User: What surface does the binder cover? The target is RNA polymerase subunit sigma-70, possibly just one domain, and the design is an 83-residue minibinder.

Target: MAGKALTRTEVRESLLAGLRARGAECDHDADLVNDYMSLWDAKKKLVTDIRKRGVNYEDVSSVGVPMRKANPSVKELVMVNRQMLSIRRELGLGALGDSEGCDDAL

Starting binder: DELKEALAKLSDEEAAEYLLDRIDEATEEFFDLEEKLAKAGGDESKVEEIEEMWEENTKALQKLLDAYAEVEEELEKKKKKKK

Predicted starting complex, target first:
């Protein structure tokens, strides 16, 4: 039951293993993997903030009344997650047959 | 659609609390799915299954956050008018 958080390297290697299983390994995929890892880094900071301040926290409204508010890091986490999912989908669609690289003039 | 119907039955204050609780639940599921995805590795069948759940969770969380933003805006307007 050890560690729920994988290391950065373990996450990257799991992504690369998926690419090898699909046989789709090119320079564009490597750039996407790097982008994914940058987003993963950002996600980690957002998770840390959410654990620190909570998903919601008490704040003061524009008229000075305390009220609960959603942590803005949750919204950013959703955006980061959507981008990471988009990258994973693009990596799964990295088949060379539909690339314009095979037919550069067009 | 089910979300909008549930919210229509609630006051703005009740809706805010409801949405915050649902956002918390969806965020916990997000963390669980992230761990499962990392553990799936190169097993494309598991990856696709987890990605579908991840996408559904992300859409649900986005809807919750959008709805919450509307409720928060209405609460701010009401408090300004009471002055």
């Amino acid at each position: 039951m050890a560690g729920k958080a994988l290391t950065r390297t373990e996450v990257r290697e799991s992504l690369l293993a998926g690419l090898r299983a699909r046989g789709a390994e090119c320079d564009h995929d490597a750039d996407l993997v790097n982008d994914y890892m940058s987003l993963w880094d950002a996600k980690k900071k957002l998770v840390t903030d959410i654990r620190k301040r909570g998903v919601n926290y008490e704040d003061v409204s524009s008229v000075g009344v305390p009220m609960r508010k959603a942590n803005p890091s949750v919204k950013e986490l959703v955006m980061v997650n959507r981008q990471m999912l988009s990258i994973r989908r693009e990596l799964g669609l990295g088949a060379l047959g539909d690339s314009e690289g095979c037919d550069d003039a067009l | 659609d089910e979300l909008k119907e549930a919210l229509a039955k609630l006051s703005d204050e009740e809706a805010a609390e409801y949405l915050l609780d649902r956002i918390d639940e969806a965020t916990e599921e997000f963390f669980d799915l992230e761990e499962k995805l990392a553990k799936a590795g190169g097993d494309e069948s598991k990856v696709e299954e987890i990605e579908e759940m991840w996408e559904e969770n992300t859409k649900a969380l986005q809807k919750l956050l959008d709805a919450y933003a509307e409720v928060e805006e209405e609460l701010e307007k009401k408090k300004k008018k009471k002055k």

Advisor: The binder's second and third helices cover a largely hydrophobic patch, including target V47, V55, V74, L77, V78 and L85. Polar target N81 sits within it, and target K43, R68 and R88 offer positive charge. Every structure and binding outcome here is computed, not measured.

User: Do the binder substitutions L20->F, F30->Y and E72->W leave the target bound more firmly?

Advisor: No, far less firmly, by prediction. Binder L20 rests against target N56, R68 and A70, and binder F30 against target K43, L77 and N81. Larger side chains may crowd these sites, but the mutant has no reliable pose to check.

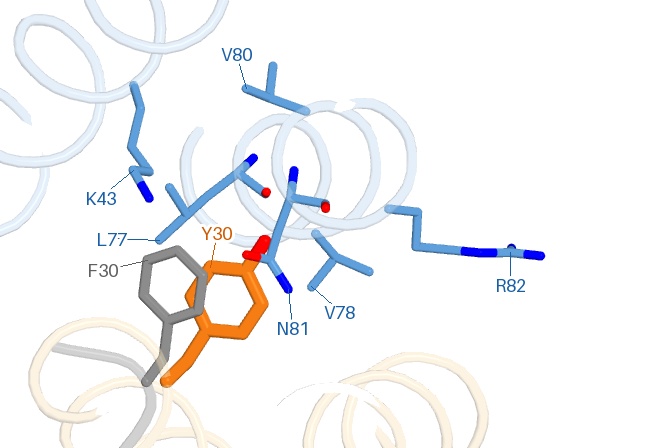
F30->Y overlaid on the earlier pose near target K43, L77 and N81, with the old side chain gray, the new orange and target residues blue. Throughout, dashed lines are the polar contacts of just the one model drawn; some don't hold up in repeat predictions, and the text doesn't count them.

User: In which direction do E17->Y, F30->W and G41->S push binding?

Advisor: Steeply downward, the prediction says. Tyrosine cannot keep binder E17's salt bridge to target R68, and tryptophan again enlarges position 30. With no dependable pose, either is only a suspect.

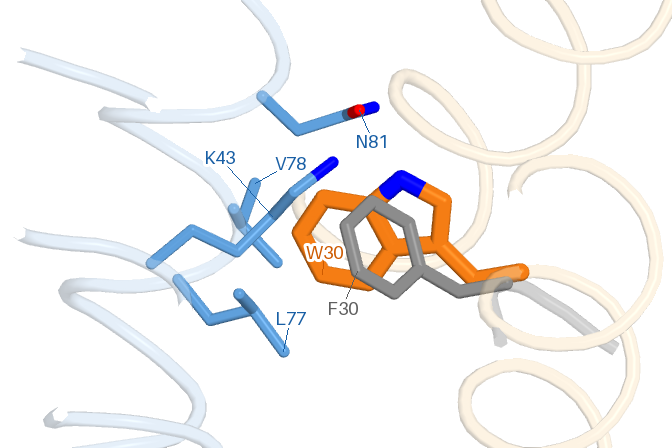
F30->W overlaid on the earlier pose near target K43, L77 and N81.

User: Do K39->E, E44->K and T58->L favour or disfavour binding?

Advisor: They favour predicted binding, and this mutant becomes the incumbent, the design to beat. Binder T58 lies against target R82, whereas leucine reaches target V78 and N81. Hydrophobic contact with the valine plausibly explains the gain, though the charge reversals, which make no lasting contacts, could contribute.

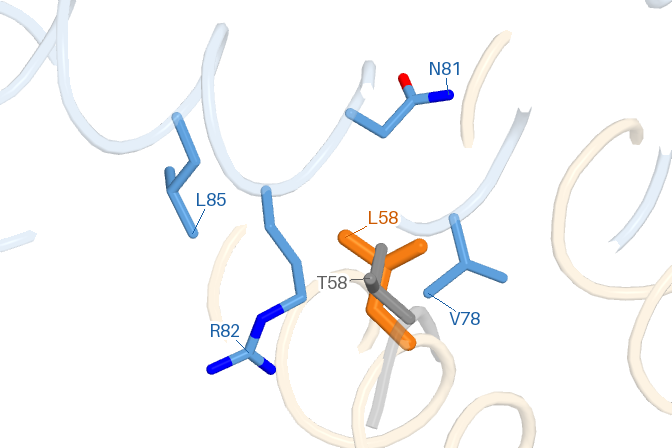
T58->L beside target V78, N81 and R82.

User: How would L75->I and K79->L change engagement with the target?

Advisor: Modelled engagement is about unchanged, so the incumbent stays. The binder docks differently: position 75 gains contact with target R88, and position 79 trades target M67 for a backbone hydrogen bond to target S14. The new arrangement brings no evident advantage.

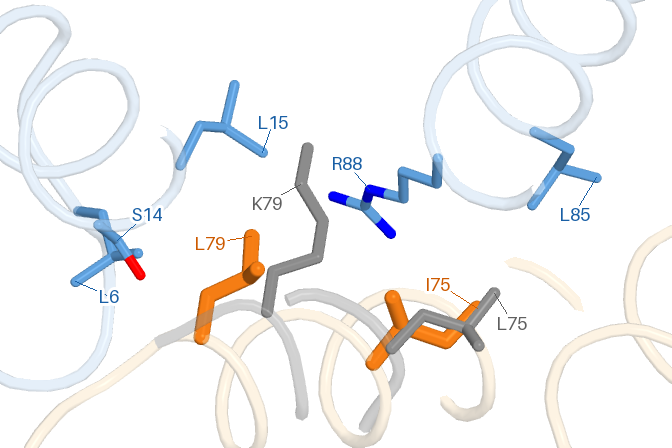
K79->L and L75->I near target S14 and R88, with the old binder overlaid on the new pose.

User: Is the target held more firmly with T27->L, E49->M and D66->W?

Advisor: No, the predicted hold is much weaker. Binder position 27 extends its contacts from target V55 to I50 and V74, but binder L61 loses target V74 and binder E51 loses target A95. The leucine may displace its neighbours, while the other two substitutions leave hydrophobic groups without a partner.

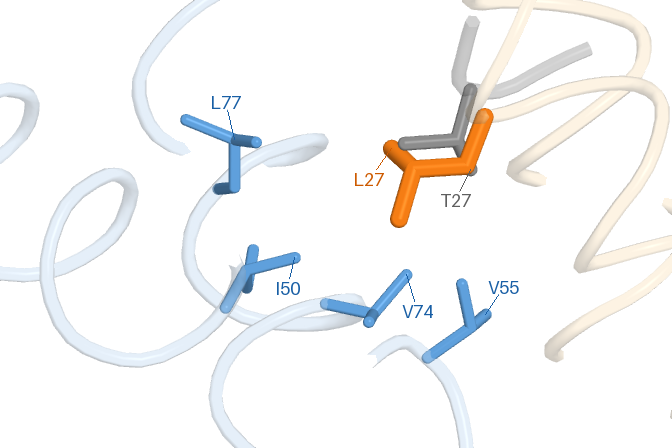
T27->L among target I50, V55 and V74.

User: Which way does binding move with E48->L, E55->K and D66->N?

Advisor: Sharply downward in the prediction. Binder E55 touches target L85 and pairs with target R89; lysine loses that salt bridge and probably meets repulsion. Position 48 keeps target A95, but binder Y68 loses its hydrogen bond to the target A70 backbone.

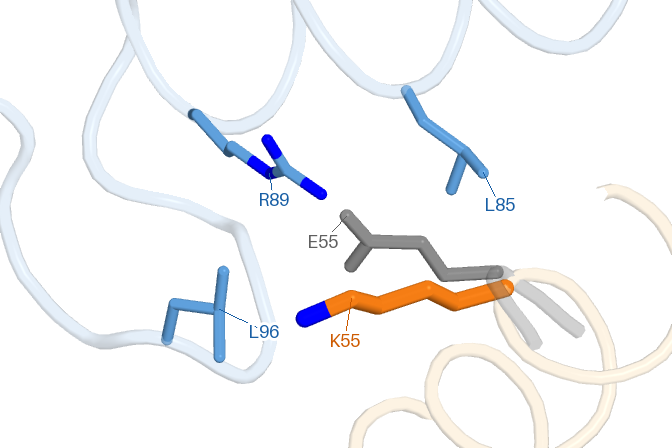
E55->K near target L85 and R89.

User: Comment on whether K59->D and K83->Q favour binding.

Advisor: They are predicted to make little difference, and neither is kept. Aspartate turns a glancing contact with target R82 into a salt bridge, but contacts with target V78, L85 and A95 disappear elsewhere, perhaps cancelling the benefit.

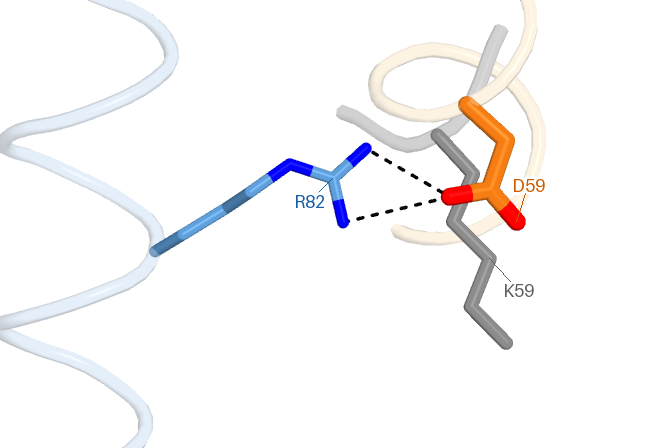
K59->D beside target R82.

User: What do D21->Y, E51->I and Y68->F do to engagement?

Advisor: They weaken computed engagement. Isoleucine touches target L85, R88 and G94 but gives up binder E51's salt bridge to R88 and hydrogen bond to the target A95 backbone. Phenylalanine lacks the hydroxyl for bonding to target A70. The pose shifts, and the new packing apparently cannot replace those polar links.

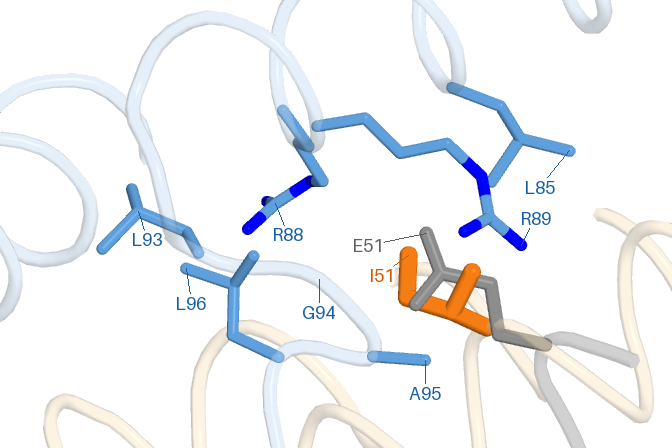
E51->I near target L85, R88 and A95.

User: Do F31->L and L58->T give a firmer grip than the incumbent's?

Advisor: No, a looser one is predicted. Binder F31 spans target V47, I50, R51 and L77, while leucine reaches only V47 and R51. Threonine hydrogen-bonds to target N81 but leaves target V78. Both reduce hydrophobic coverage, the likely cost.

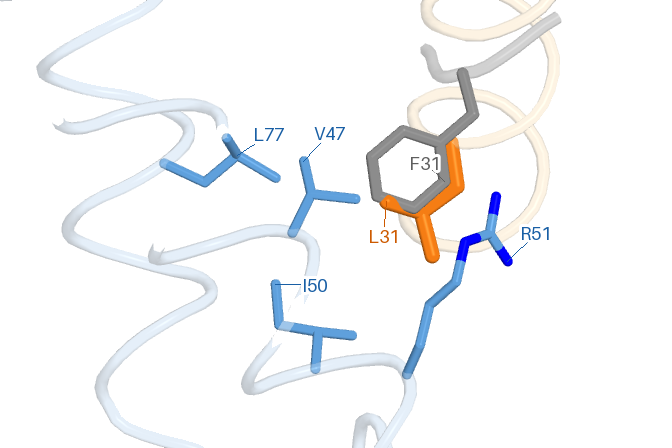
F31->L beside target V47, I50, R51 and L77.

User: Where do A26->G, W54->Y and K83->Q push binding?

Advisor: Upward, by prediction, and all three enter the incumbent. Binder W54 only rests against target N81; tyrosine also hydrogen-bonds to it and touches target L85. Binder Q83 meets target V63, though that substitution brought no gain alongside K59->D. Position 26 has no regular partner, so tyrosine is the likeliest contributor.

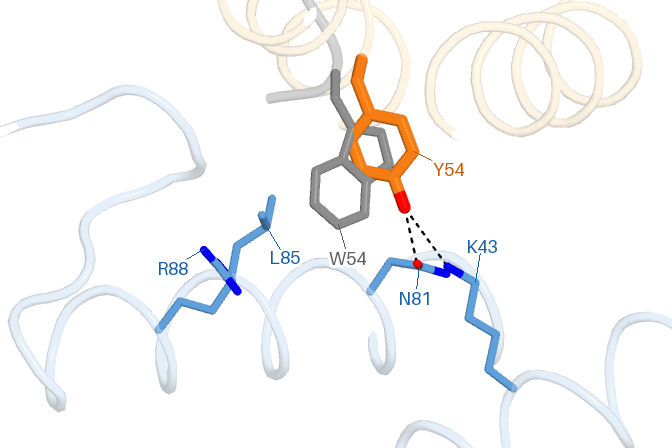
W54->Y beside target N81 and L85.

User: Is binding favoured by T27->L, E51->D and E72->A?

Advisor: It is disfavoured in the model. Position 27 adds target V74 to V55, but binder L20 loses target N56 and binder F31 loses target I50, again suggesting displacement. The shorter acid at 51 leaves target A95 and only grazes R88.

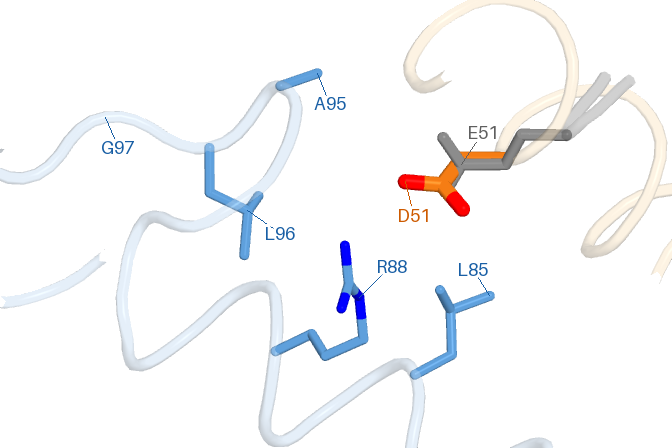
E51->D near target R88 and A95.

User: How does engagement respond to L20->R, F30->V and Q62->F?

Advisor: It is predicted to weaken greatly, with no trustworthy pose. Arginine would put positive charge beside target R68 and K69, where binder L20 sits, and valine may fall short of target L77 and N81. Both explanations are inferences.

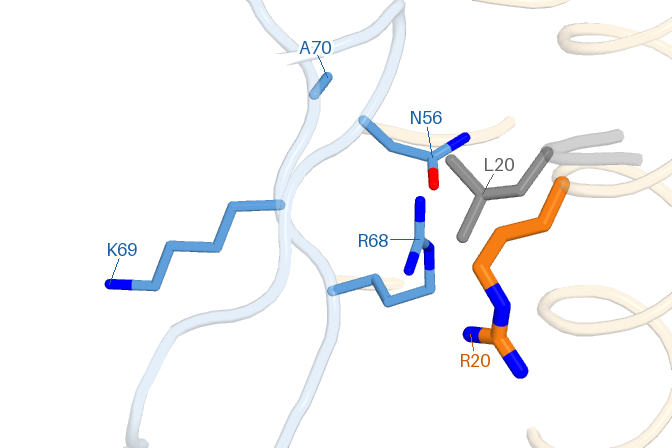
L20->R near target N56, R68, K69 and A70.

User: Do D24->E and F30->N leave the target more firmly bound?

Advisor: Yes, more firmly in the prediction, making this the incumbent. Asparagine exchanges binder F30's packing against target L77 and N81 for a hydrogen bond to N81, and binder E34 now bonds to N81 too. The longer glutamate at 24 settles against target V55, previously only brushed. Polar partners seem to suit N81, though neither substitution is tested alone.

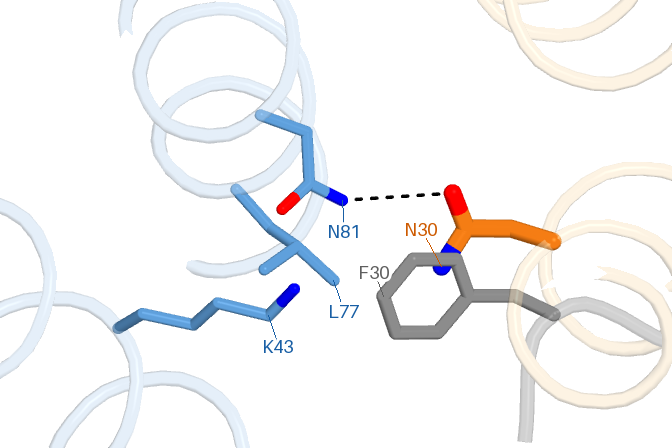
F30->N near target K43, L77 and N81.

User: In which direction do I23->M, L65->W and K79->L move binding?

Advisor: Far downward, as computed. Binder L65 fits against target V74, K75 and V78. The mutant adopts another pose, with tryptophan against target V47, I50, V55 and L77, suggesting that the original site accommodates it poorly.

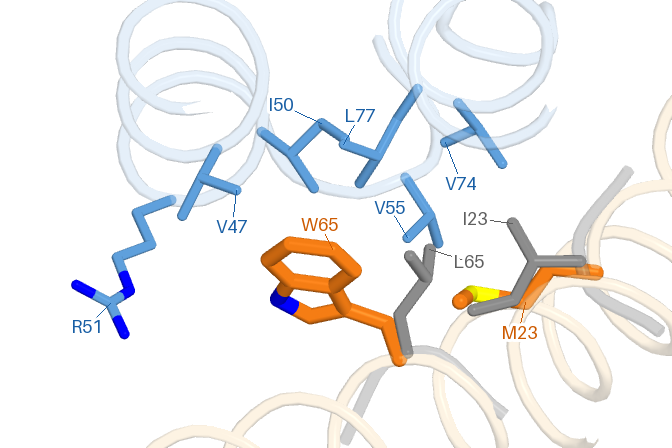
L65->W and I23->M near target V47, V55 and L77, with the old binder overlaid on the new pose.

User: Does pairing K59->D with L65->W favour binding?

Advisor: It disfavours predicted binding. Aspartate again pairs with target R82, but tryptophan swaps target V78 for A70, and binder E51 loses its salt bridge to target R88. Since K59->D appeared earlier in a neutral mutant, tryptophan is the stronger suspect.

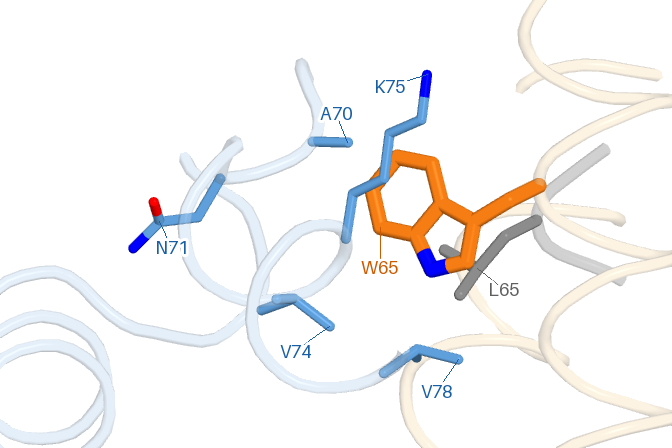
L65->W among target A70, V74, K75 and V78.

User: How would F31->Y, K59->D and L65->W together change engagement?

Advisor: They greatly weaken modelled engagement, more than the previous pair, which implicates F31->Y. Tyrosine keeps target L77 but loses V47 and R51, and binder N30 and E34 both lose their hydrogen bonds to target N81. The added hydroxyl seems to fit badly here.

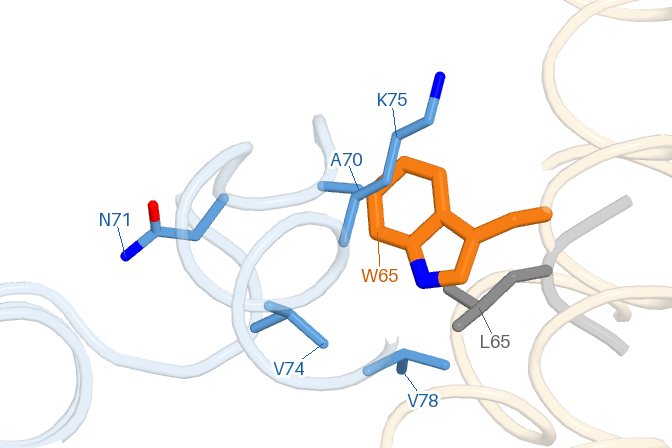
L65->W beside target A70, V74 and K75.

User: Is the target bound more firmly with I23->M, F31->Y and L65->W?

Advisor: No, far less firmly by prediction, and no credible pose emerges. Binder I23 only skims target V55 and V74, whereas the other substitutions alter well-packed positions, so their damage may compound.

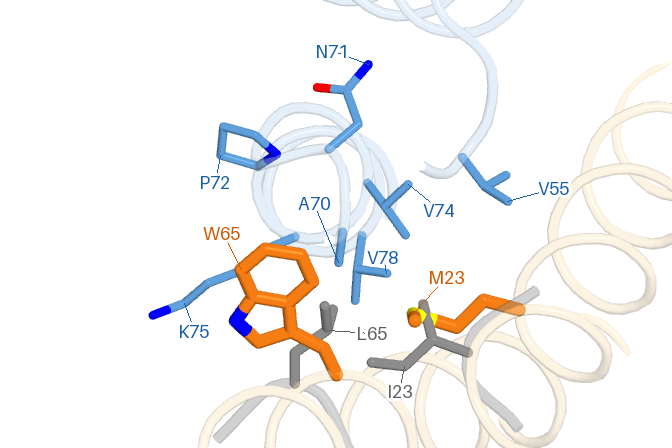
L65->W and I23->M near target V55, V74 and V78.

User: Which way do I23->T and N30->D push binding?

Advisor: Strongly downward in the prediction. Position 23 remains marginal, but position 30 abandons target N81 for a salt bridge with target R51. Binder E34 also loses N81, and binder L65 loses target V78. The charge apparently draws the helix away from its earlier contacts.

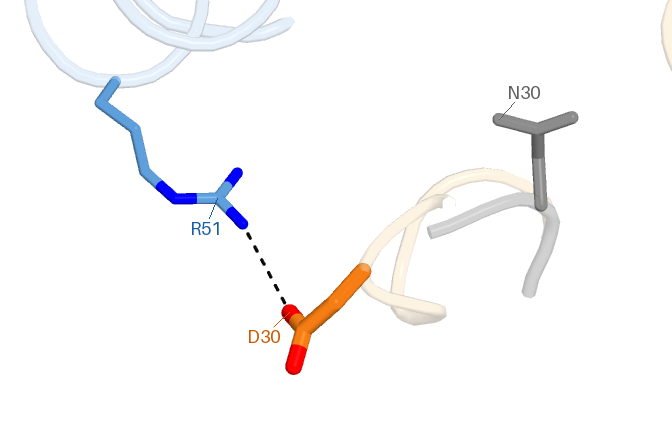
N30->D beside target R51, with the old binder overlaid on the new pose.

User: Which design is best overall, and what does this target want?

Advisor: The best carries D24->E, A26->G, F30->N, K39->E, E44->K, W54->Y, T58->L and K83->Q. Its modelled interface is confident, and its predicted binding is far better than the starting design's.

Final binder: DELKEALAKLSDEEAAEYLLDRIEEGTEENFDLEEKLAEAGGDKSKVEEIEEMYEENLKALQKLLDAYAEVEEELEKKKKKKQ

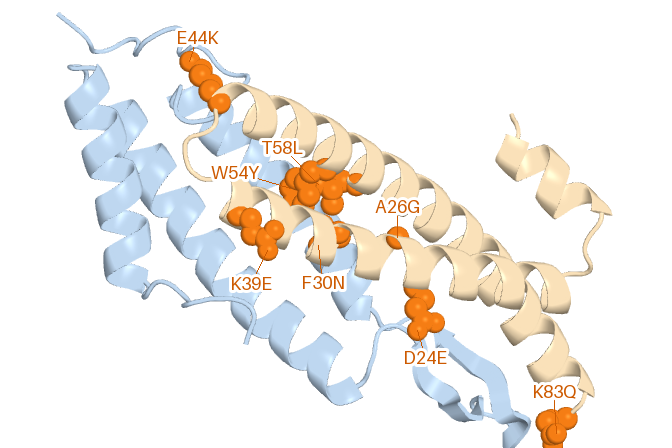
The final complex, with the target pale blue, the binder pale orange and side chains differing from the start as orange spheres.

The predictions favour a closely fitted hydrophobic core: binder F31 against target V47 and L77, binder L58, L61 and L65 around target V78, and binder L20 against target N56, R68 and A70. They also favour hydrogen-bond partners for target N81, supplied by binder N30, E34 and Y54, and a tyrosine at binder 68 for the target A70 backbone. Around the edge, acids meet the target's bases: binder E17 and D21 pair with R68, E34 with K43, E51 with R88 and E55 with R89.

Most of the evidence comes from combined substitutions, but it argues against enlarging binder positions 20, 27 or 65, replacing F31, putting bulkier rings or an acid at 30, and giving up the glutamates at 51 and 55. An extra contact or salt bridge brings little predicted benefit when established ones are lost with it.